The target, an archaeal DUF371 domain-containing protein: MEFVIHAKGHENVRALHKTTLEITKETYLTPRGDCIIGVSADKSMQDFPEEFKEKIRKSKRIIVEIEVEGIKDVVIGRGDERLILSHPTDIVIRKSDFICPRTLMIKANKGAKDINREIVEKLKNGANLTFRIIVE

The starting binder, a nanobody: EVQLVESGGGLVQAGGSLGLSCSASGLTYRIIIAGWYRQAPGKQREFVARITSEGSTRYADTVKGRFTISRDNAKNTVYLQMNSLKPEDTAVYYCSSWTEDSRQYWGQGTLVTVSS

The two are predicted to dock like this:
């Protein structure tokens, strides 16, 4: 089961946060938002079908494919029955096990700092981003 | 050291079929995504197909219904069956795989030429 979100880069994308990675529907980004790799997302977790939310919560492996201008990176994490999956704008991948309304998945193997720097450079130039969530 | 080796490329007439394979060796971590890209002369490399370790597939629109990706997890091998080939399918085909630690590996490529 897959869900696709389209977002955009921003000149202030830094992608330096060690333990989290974020996309948001918000259009605004300052350099302090160093976990954010994409803004102006077309969807949020409010757009998830209820069946998809349940599959996330029960999944031991969630795969996120991040693609920018033909270059792909992959983040792997897990779900948890406590995931809320309700935030209207923000989607956060966490290397920790911290859960809040923004949290998509926990125990991820990458934060923003781990994302391919070629992708990050393209995002600083405003490139389009595809954020594909695969739950198995 | 991880190595991906493609095989099965060659010359085939339009309307024909060809099977590609990609064998992985030197793995420390399990492959969780395996796939194929292609690059025609003078063009950017493009996505063709990928399969996850659980069997979830995705295809480029240009190959849907003609190409089938499959895998043999025991052999660490991914296959691309290409049917109803067109001259536009002429390209170097690259295998690419992602391991559980989210590292990506590439093969050297195999040339597929589809003649009219």
């Amino acid at each position: 089961m897959e869900f696709v979100i389209h977002a955009k880069g921003h000149e202030n994308v830094r992608a330096l946060h060690k333990t989290t990675l974020e996309i948001t529907k918000e259009t605004y980004l300052t350099p302090r938002g160093d976990c954010i790799i994409g803004v102006s997302a077309d969807k949020s977790m409010q757009d998830f079908p209820e069946e998809f939310k349940e599959k996330i919560r029960k999944s031991k492996r969630i795969i996120v494919e991040i693609e920018v201008e033909g270059i792909k990176d992959v983040v792997i994490g897990r779900g948890d029955e406590r995931l809320i999956l309700s935030h209207p704008t923000d989607i956060v991948i966490r290397k920790s096990d911290f859960i809040c309304p923004r949290t998509l998945m926990i125990k991820a193997n990458k934060g923003a700092k781990d994302i391919n720097r070629e992708i990050v450079e393209k995002l600083k130039n405003g490139a389009n981003l595809t954020f594909r969530i695969i739950v198995e | 050291e991880v190595q991906l080796v493609e095989s099965g490329g060659g010359l085939v007439q339009a309307g024909g079929s060809l099977g590609l394979s990609c064998s992985a060796s030197g793995l420390t971590y399990r492959i969780i995504i395996a796939g194929w890209y292609r690059q025609a002369p003078g063009k950017q490399r493009e996505f063709v197909a990928r399969i996850t370790s659980e069997g979830s597939t995705r295809y480029a629109d240009t190959v849907k219904g003609r190409f089938t990706i499959s895998r043999d997890n025991a052999k660490n091998t991914v296959y691309l069956q290409m049917n109803s080939l067109k001259p536009e399918d002429t390209a170097v085909y690259y295998c690419s795989s992602w391991t559980e630690d989210s590292r990506q590996y590439w093969g050297q490529g195999t040339l597929v030429t589809v003649s009219s």

Residues are numbered sequentially along each chain, not by an antibody scheme. The target site spans strand residues M1, E2, I63, E65, E67, K72, D73, V74, I76, R132 and I134, and loop residues R61, N109, K110 and E136. All structures and binding effects here are computed estimates, not measurements.

Every mutation is in the binder. Each variant is made from, and compared with, the best design so far, called the incumbent.

## Variant 1: positions 58, 98 and 102

What do R58Y, W98Y and S102D do together?

Result: The modelled interface deteriorates sharply. In the incumbent, R58 forms a salt bridge with target E67, W98 covers target K72, D73 and V74, and S102 hydrogen-bonds to target V74, N109 and K110. The variant cannot be placed reliably, and no single mutation can be blamed.

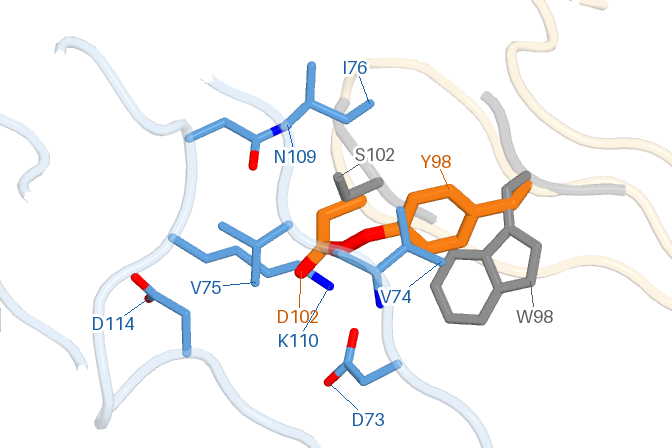
S102D and W98Y, overlaid on the earlier pose near target D73, V74 and N109, with old side chains gray, new ones orange and target residues blue. Each close-up shows one of several predicted models, with close polar atoms joined by dashes; only those that persist from model to model count as bonds in the text.

## Variant 2: position 50

How does R50G in CDR2 fare?

Result: The modelled interface becomes far worse, with no dependable binding position. Glycine cannot replace arginine's salt bridges to target E2 and E65, which suggests these outweigh any repulsion from nearby target R132.

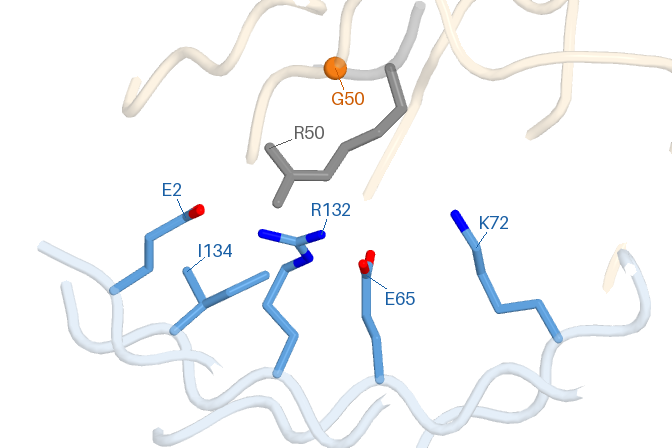
R50G near target E2, E65 and R132.

## Variant 3: position 102

What follows from S102R in CDR3?

Result: There is a large deterioration, and the modelled placement becomes uncertain. Serine hydrogen-bonds to target N109 and the V74 backbone while resting against target K110. Arginine may be too bulky for that space and brings positive charge toward the lysine.

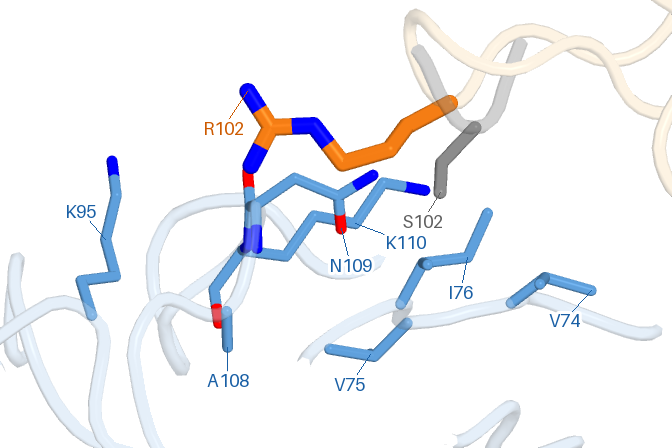
S102R, overlaid on the earlier pose near target V74, N109 and K110.

## Variant 4: position 54

What happens with E54D in CDR2?

Result: The modelled interface deteriorates. Both acids touch target E136, but the shorter aspartate holds its negative charge close to it, a likely source of repulsion. Binder S53 gains a hydrogen bond to E136, while binder T52 loses its hold there and binder S56 lets go of target E2.

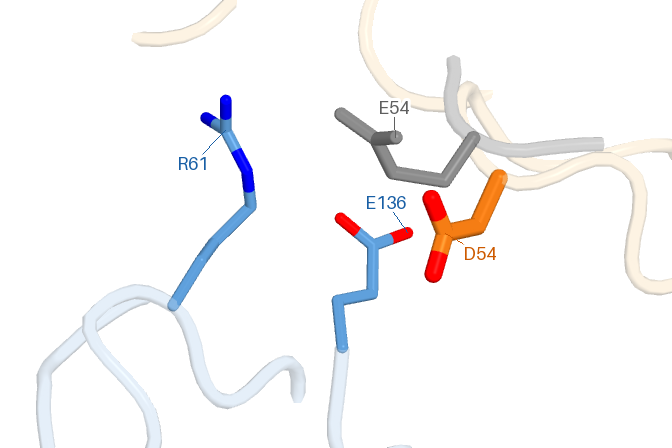
E54D beside target R61 and E136.

## Variant 5: positions 32, 58 and 101

How do I32Y, R58L and D101E combine?

Result: The modelled interface suffers badly, leaving no credible arrangement. I32 lay against target I76, R58 paired with target E67, and D101 only grazed target N109. Leucine cannot keep the salt bridge, but each mutation's share is unknown.

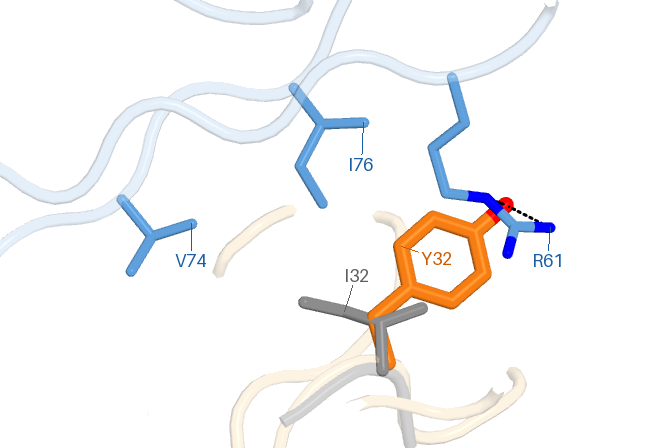
I32Y near target R61, V74 and I76.

## Variant 6: position 32

What does I32L in CDR1 change?

Result: The modelled interface deteriorates greatly. Leucine still touches target I76 and also reaches target R61, which gains a salt bridge with binder E100. Binder S102 stops resting against target K110. These contacts do not explain so large a decline.

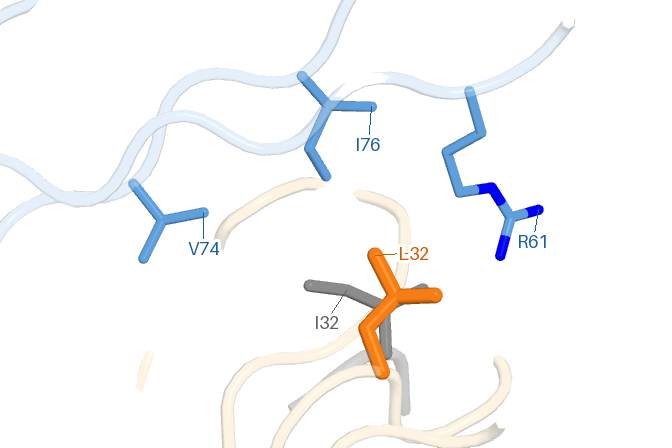
I32L beside target R61, V74 and I76.

## Variant 7: position 32

And I32T?

Result: A steep decline follows, with no settled position for the modelled binder. Threonine is branched like isoleucine but smaller and polar, probably a poor partner for target I76. Taken with leucine's result, this suggests that both shape and hydrophobicity matter.

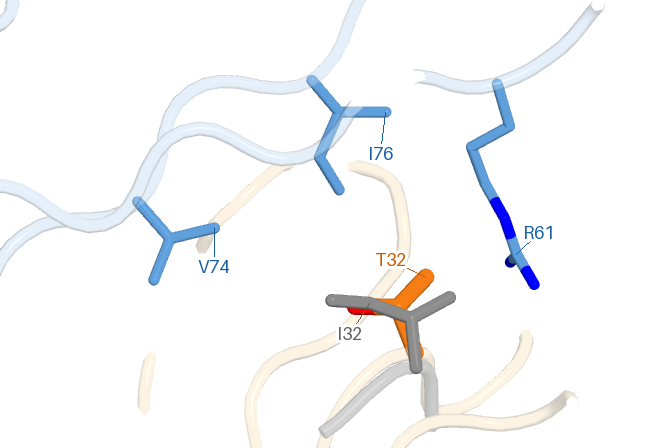
I32T near target R61, V74 and I76.

## Variant 8: position 52

What is the effect of T52I in CDR2?

Result: The modelled interface is much worse. Isoleucine meets target I63 and I134 but has no hydroxyl to hydrogen-bond with target E136, and binder S56 loses its bond to target E2. The hydrophobic contact apparently fails to repay these losses.

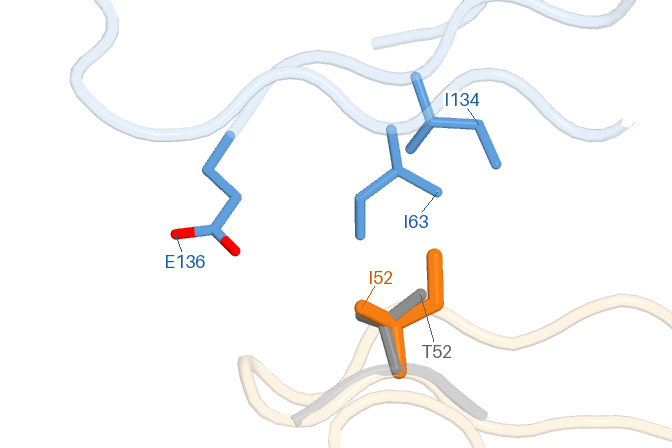
T52I beside target I63, I134 and E136.

## Variant 9: positions 30, 57 and 98

What comes of R30P, T57I and W98F?

Result: The modelled interface is essentially unchanged, so the incumbent stays. Phenylalanine covers target K72, D73 and V74 as tryptophan did. Proline removes a positive charge near target R61, and neither it nor residue 57 makes steady contact. A smaller ring seems tolerable at 98, though opposing effects could cancel.

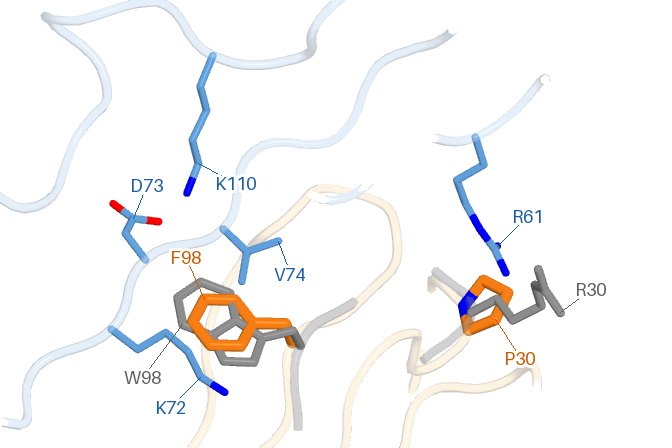
W98F and R30P with target R61, K72, D73 and V74.

## Variant 10: positions 33, 52 and 102

How do I33G, T52Q and S102L fare?

Result: The modelled interface deteriorates severely, and its geometry is unresolved. Glycine removes the side chain touching target E65 and V74, glutamine replaces the hydroxyl bonded to target E136, and leucine adds bulk near target N109. Any of these could contribute.

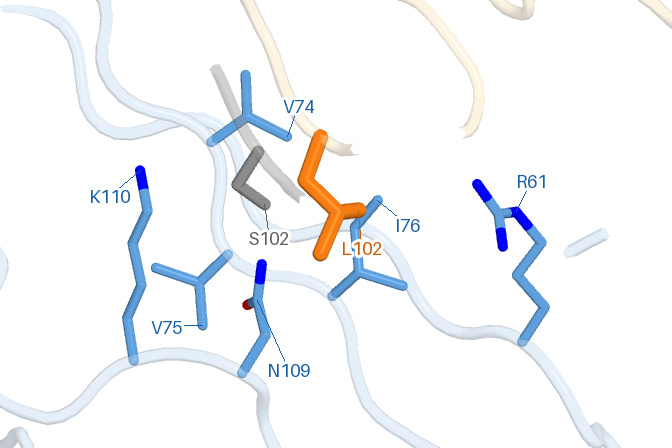
S102L near target V74, N109 and K110.

## Variant 11: positions 32, 56 and 100

What about I32R, S56T and E100D?

Result: The outcome is far worse, with no trustworthy model of the complex. Arginine puts charge where isoleucine met hydrophobic target I76. S56 had hydrogen-bonded to target E2, and the E100 backbone to target N109. The effects cannot be separated.

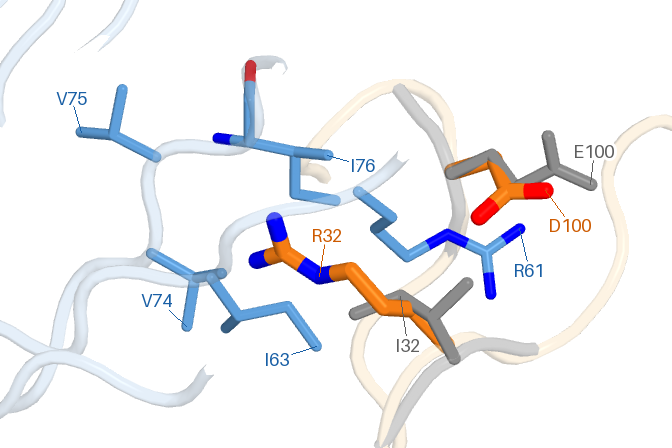
I32R and E100D, overlaid on the earlier pose near target R61, I63 and I76.

## Variant 12: position 54

What does E54G do?

Result: The modelled interface improves, and E54G is carried forward. Glutamate leaned against target E136, whereas glycine hydrogen-bonds to it through the backbone. Binder T52 keeps its own bond to E136 despite looser packing, and binder S56 loses its bond to target E2. Removing an acid beside an acid plausibly helps, consistent with the E54D result.

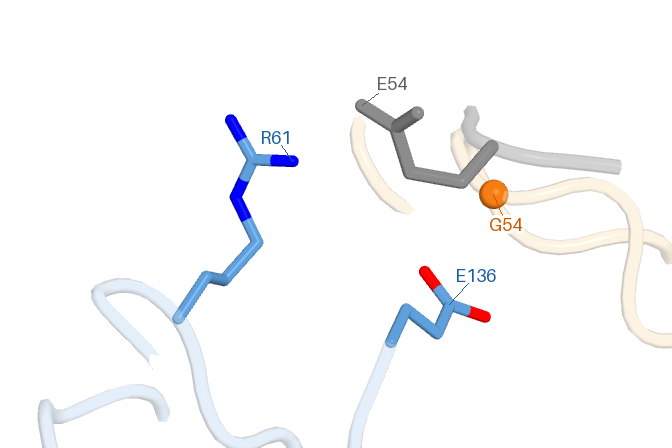
E54G beside target R61 and E136.

## Variant 13: position 34

How does A34S in CDR1 compare?

Result: The modelled interface holds about level, and the mutation is not kept. Neither residue steadily touches the target. Binder S56 regains its hydrogen bond to target E2, without evident benefit.

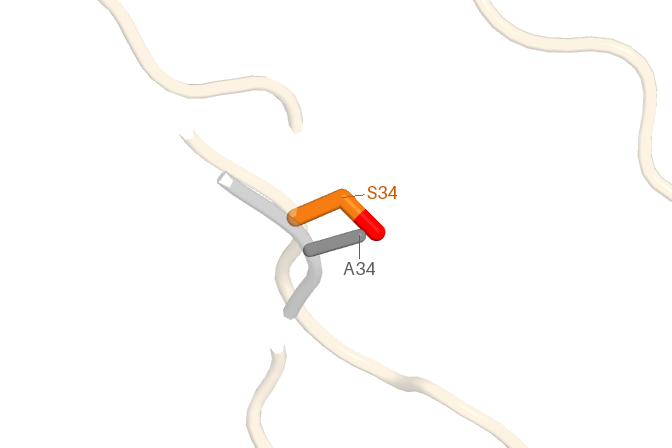
A34S, with no target residue close enough to draw.

## Variant 14: position 52

What happens with T52R?

Result: The modelled interface deteriorates heavily, and the binder's placement is doubtful. Threonine touches target I63 and hydrogen-bonds to target E136. Arginine could in principle pair with that acid, but is probably too long for the space.

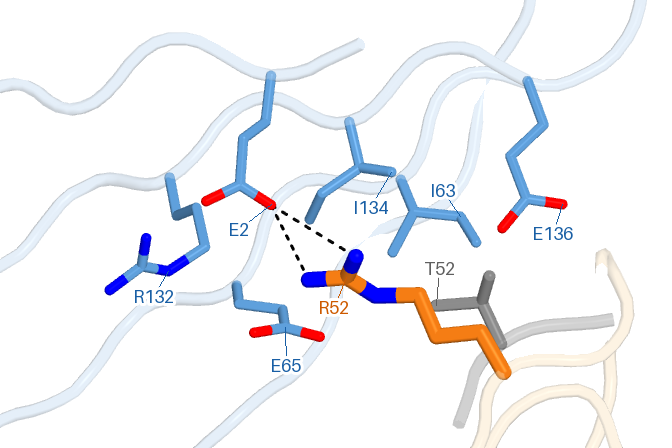
T52R near target I63, I134 and E136.

## Variant 15: position 57

What does T57I in CDR2 do alone?

Result: The modelled interface improves, so T57I joins E54G in the incumbent. Residue 57 makes no steady target contact before or after, and binder I33 loses touch with target E65. The contacts leave the gain unexplained.

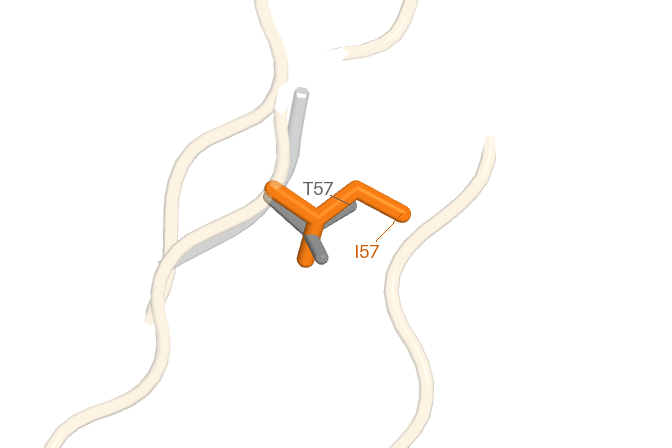
T57I, with no target residue close enough to draw.

## Variant 16: positions 33, 56 and 102

How do I33F, S56N and S102G work together?

Result: The modelled interface improves, and all three are kept. Isoleucine touched target V74, while the broader phenylalanine also covers target I63 and E65. Asparagine settles against target I134, which serine only brushed. Glycine retains just the backbone bond to target K110, and binder framework residue F47 now meets target K72. Wider packing may explain the gain, but no mutation can be credited alone.

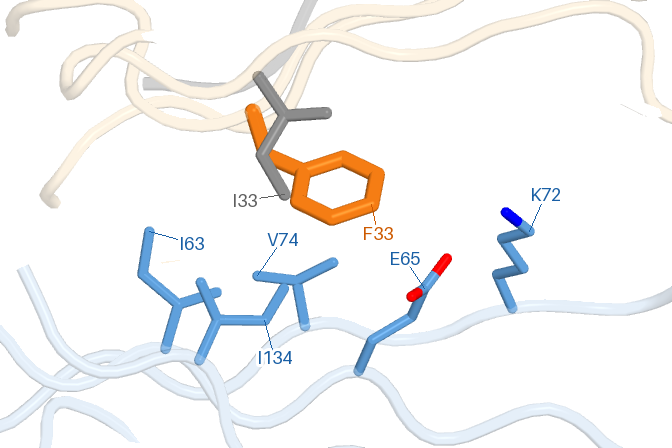
I33F beside target I63, E65 and V74.

## Variant 17: position 58

What does R58Y in CDR2 do alone?

Result: The modelled interface deteriorates. Tyrosine keeps the contact with target R132 but gives up arginine's salt bridges to target E65 and E67. Those seem worth more than relief from the positive charges of target K72 and R132.

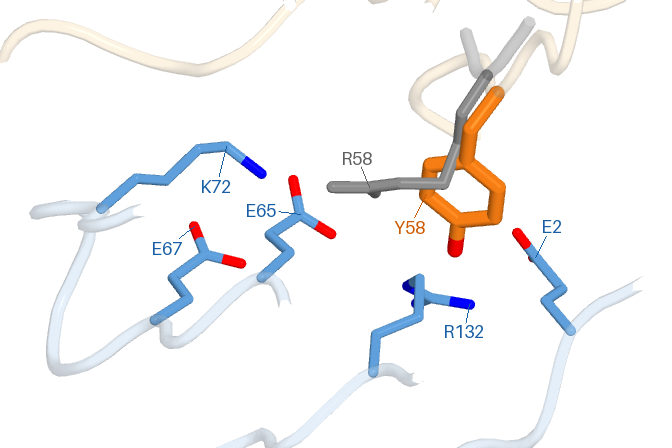
R58Y near target E65, E67 and R132.

## Variant 18: positions 32, 33 and 101

What follows from I32T, F33A and D101E?

Result: The modelled interface worsens greatly, with no reliable orientation. Smaller side chains replace I32, which touched target R61, I63 and I76, and F33, which covered target I63, E65 and V74. Lost packing is a likely cause, as I32T alone was damaging earlier. The role of D101E, at the fringe near target N109, is unknown.

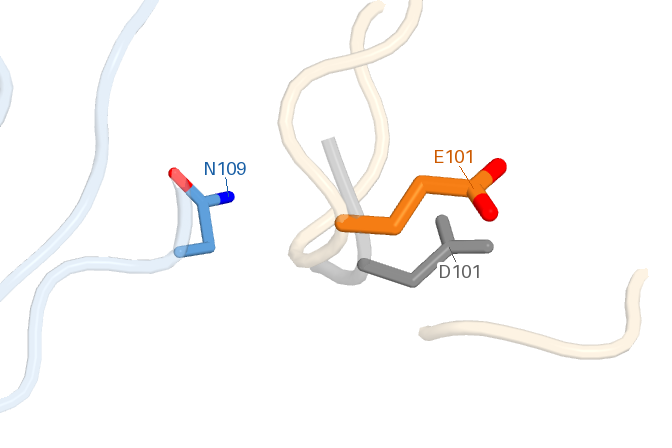
D101E, overlaid on the earlier pose near target N109.

## What the predictions favor

The best design comes from variant 16 and carries I33F, E54G, S56N, T57I and S102G. Its modelled interface is far better than the starting one and is predicted with confidence.

Its sequence: EVQLVESGGGLVQAGGSLGLSCSASGLTYRIIFAGWYRQAPGKQREFVARITSGGNIRYADTVKGRFTISRDNAKNTVYLQMNSLKPEDTAVYYCSSWTEDGRQYWGQGTLVTVSS

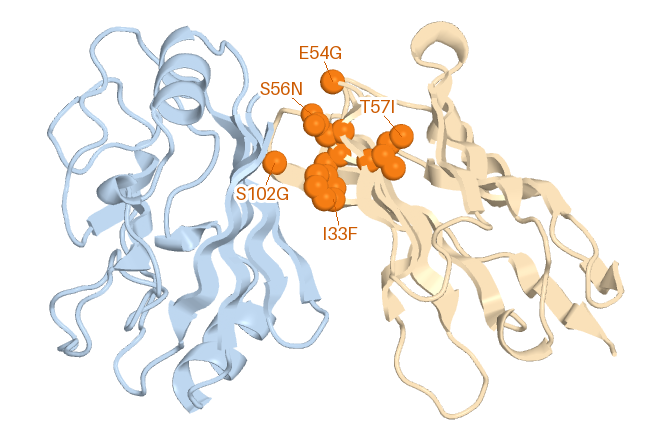
The final complex, with the target pale blue, the binder pale orange and side chains that differ from the start as orange spheres.

The predictions favor hydrophobic cover over target I63, V74 and I76: isoleucine at binder 32 and, in the best combination, phenylalanine at 33. An aromatic ring at binder 98 lies across target K72 to V74. Arginines at binder 50 and 58 complement the acidic patch around target E65 and E67.

Target E136 appears best served by threonine at binder 52 and glycine at 54, with binder S53 bonding to target R61 alongside. Binder 102 seems to need a small residue, serine or glycine, with its backbone bonded to target K110. Isoleucine is favored at binder 57 for reasons the contacts do not reveal.

The predictions argue against replacing binder I32, even with leucine, removing either arginine, enlarging binder 52 or 102, or placing an acid next to target E136.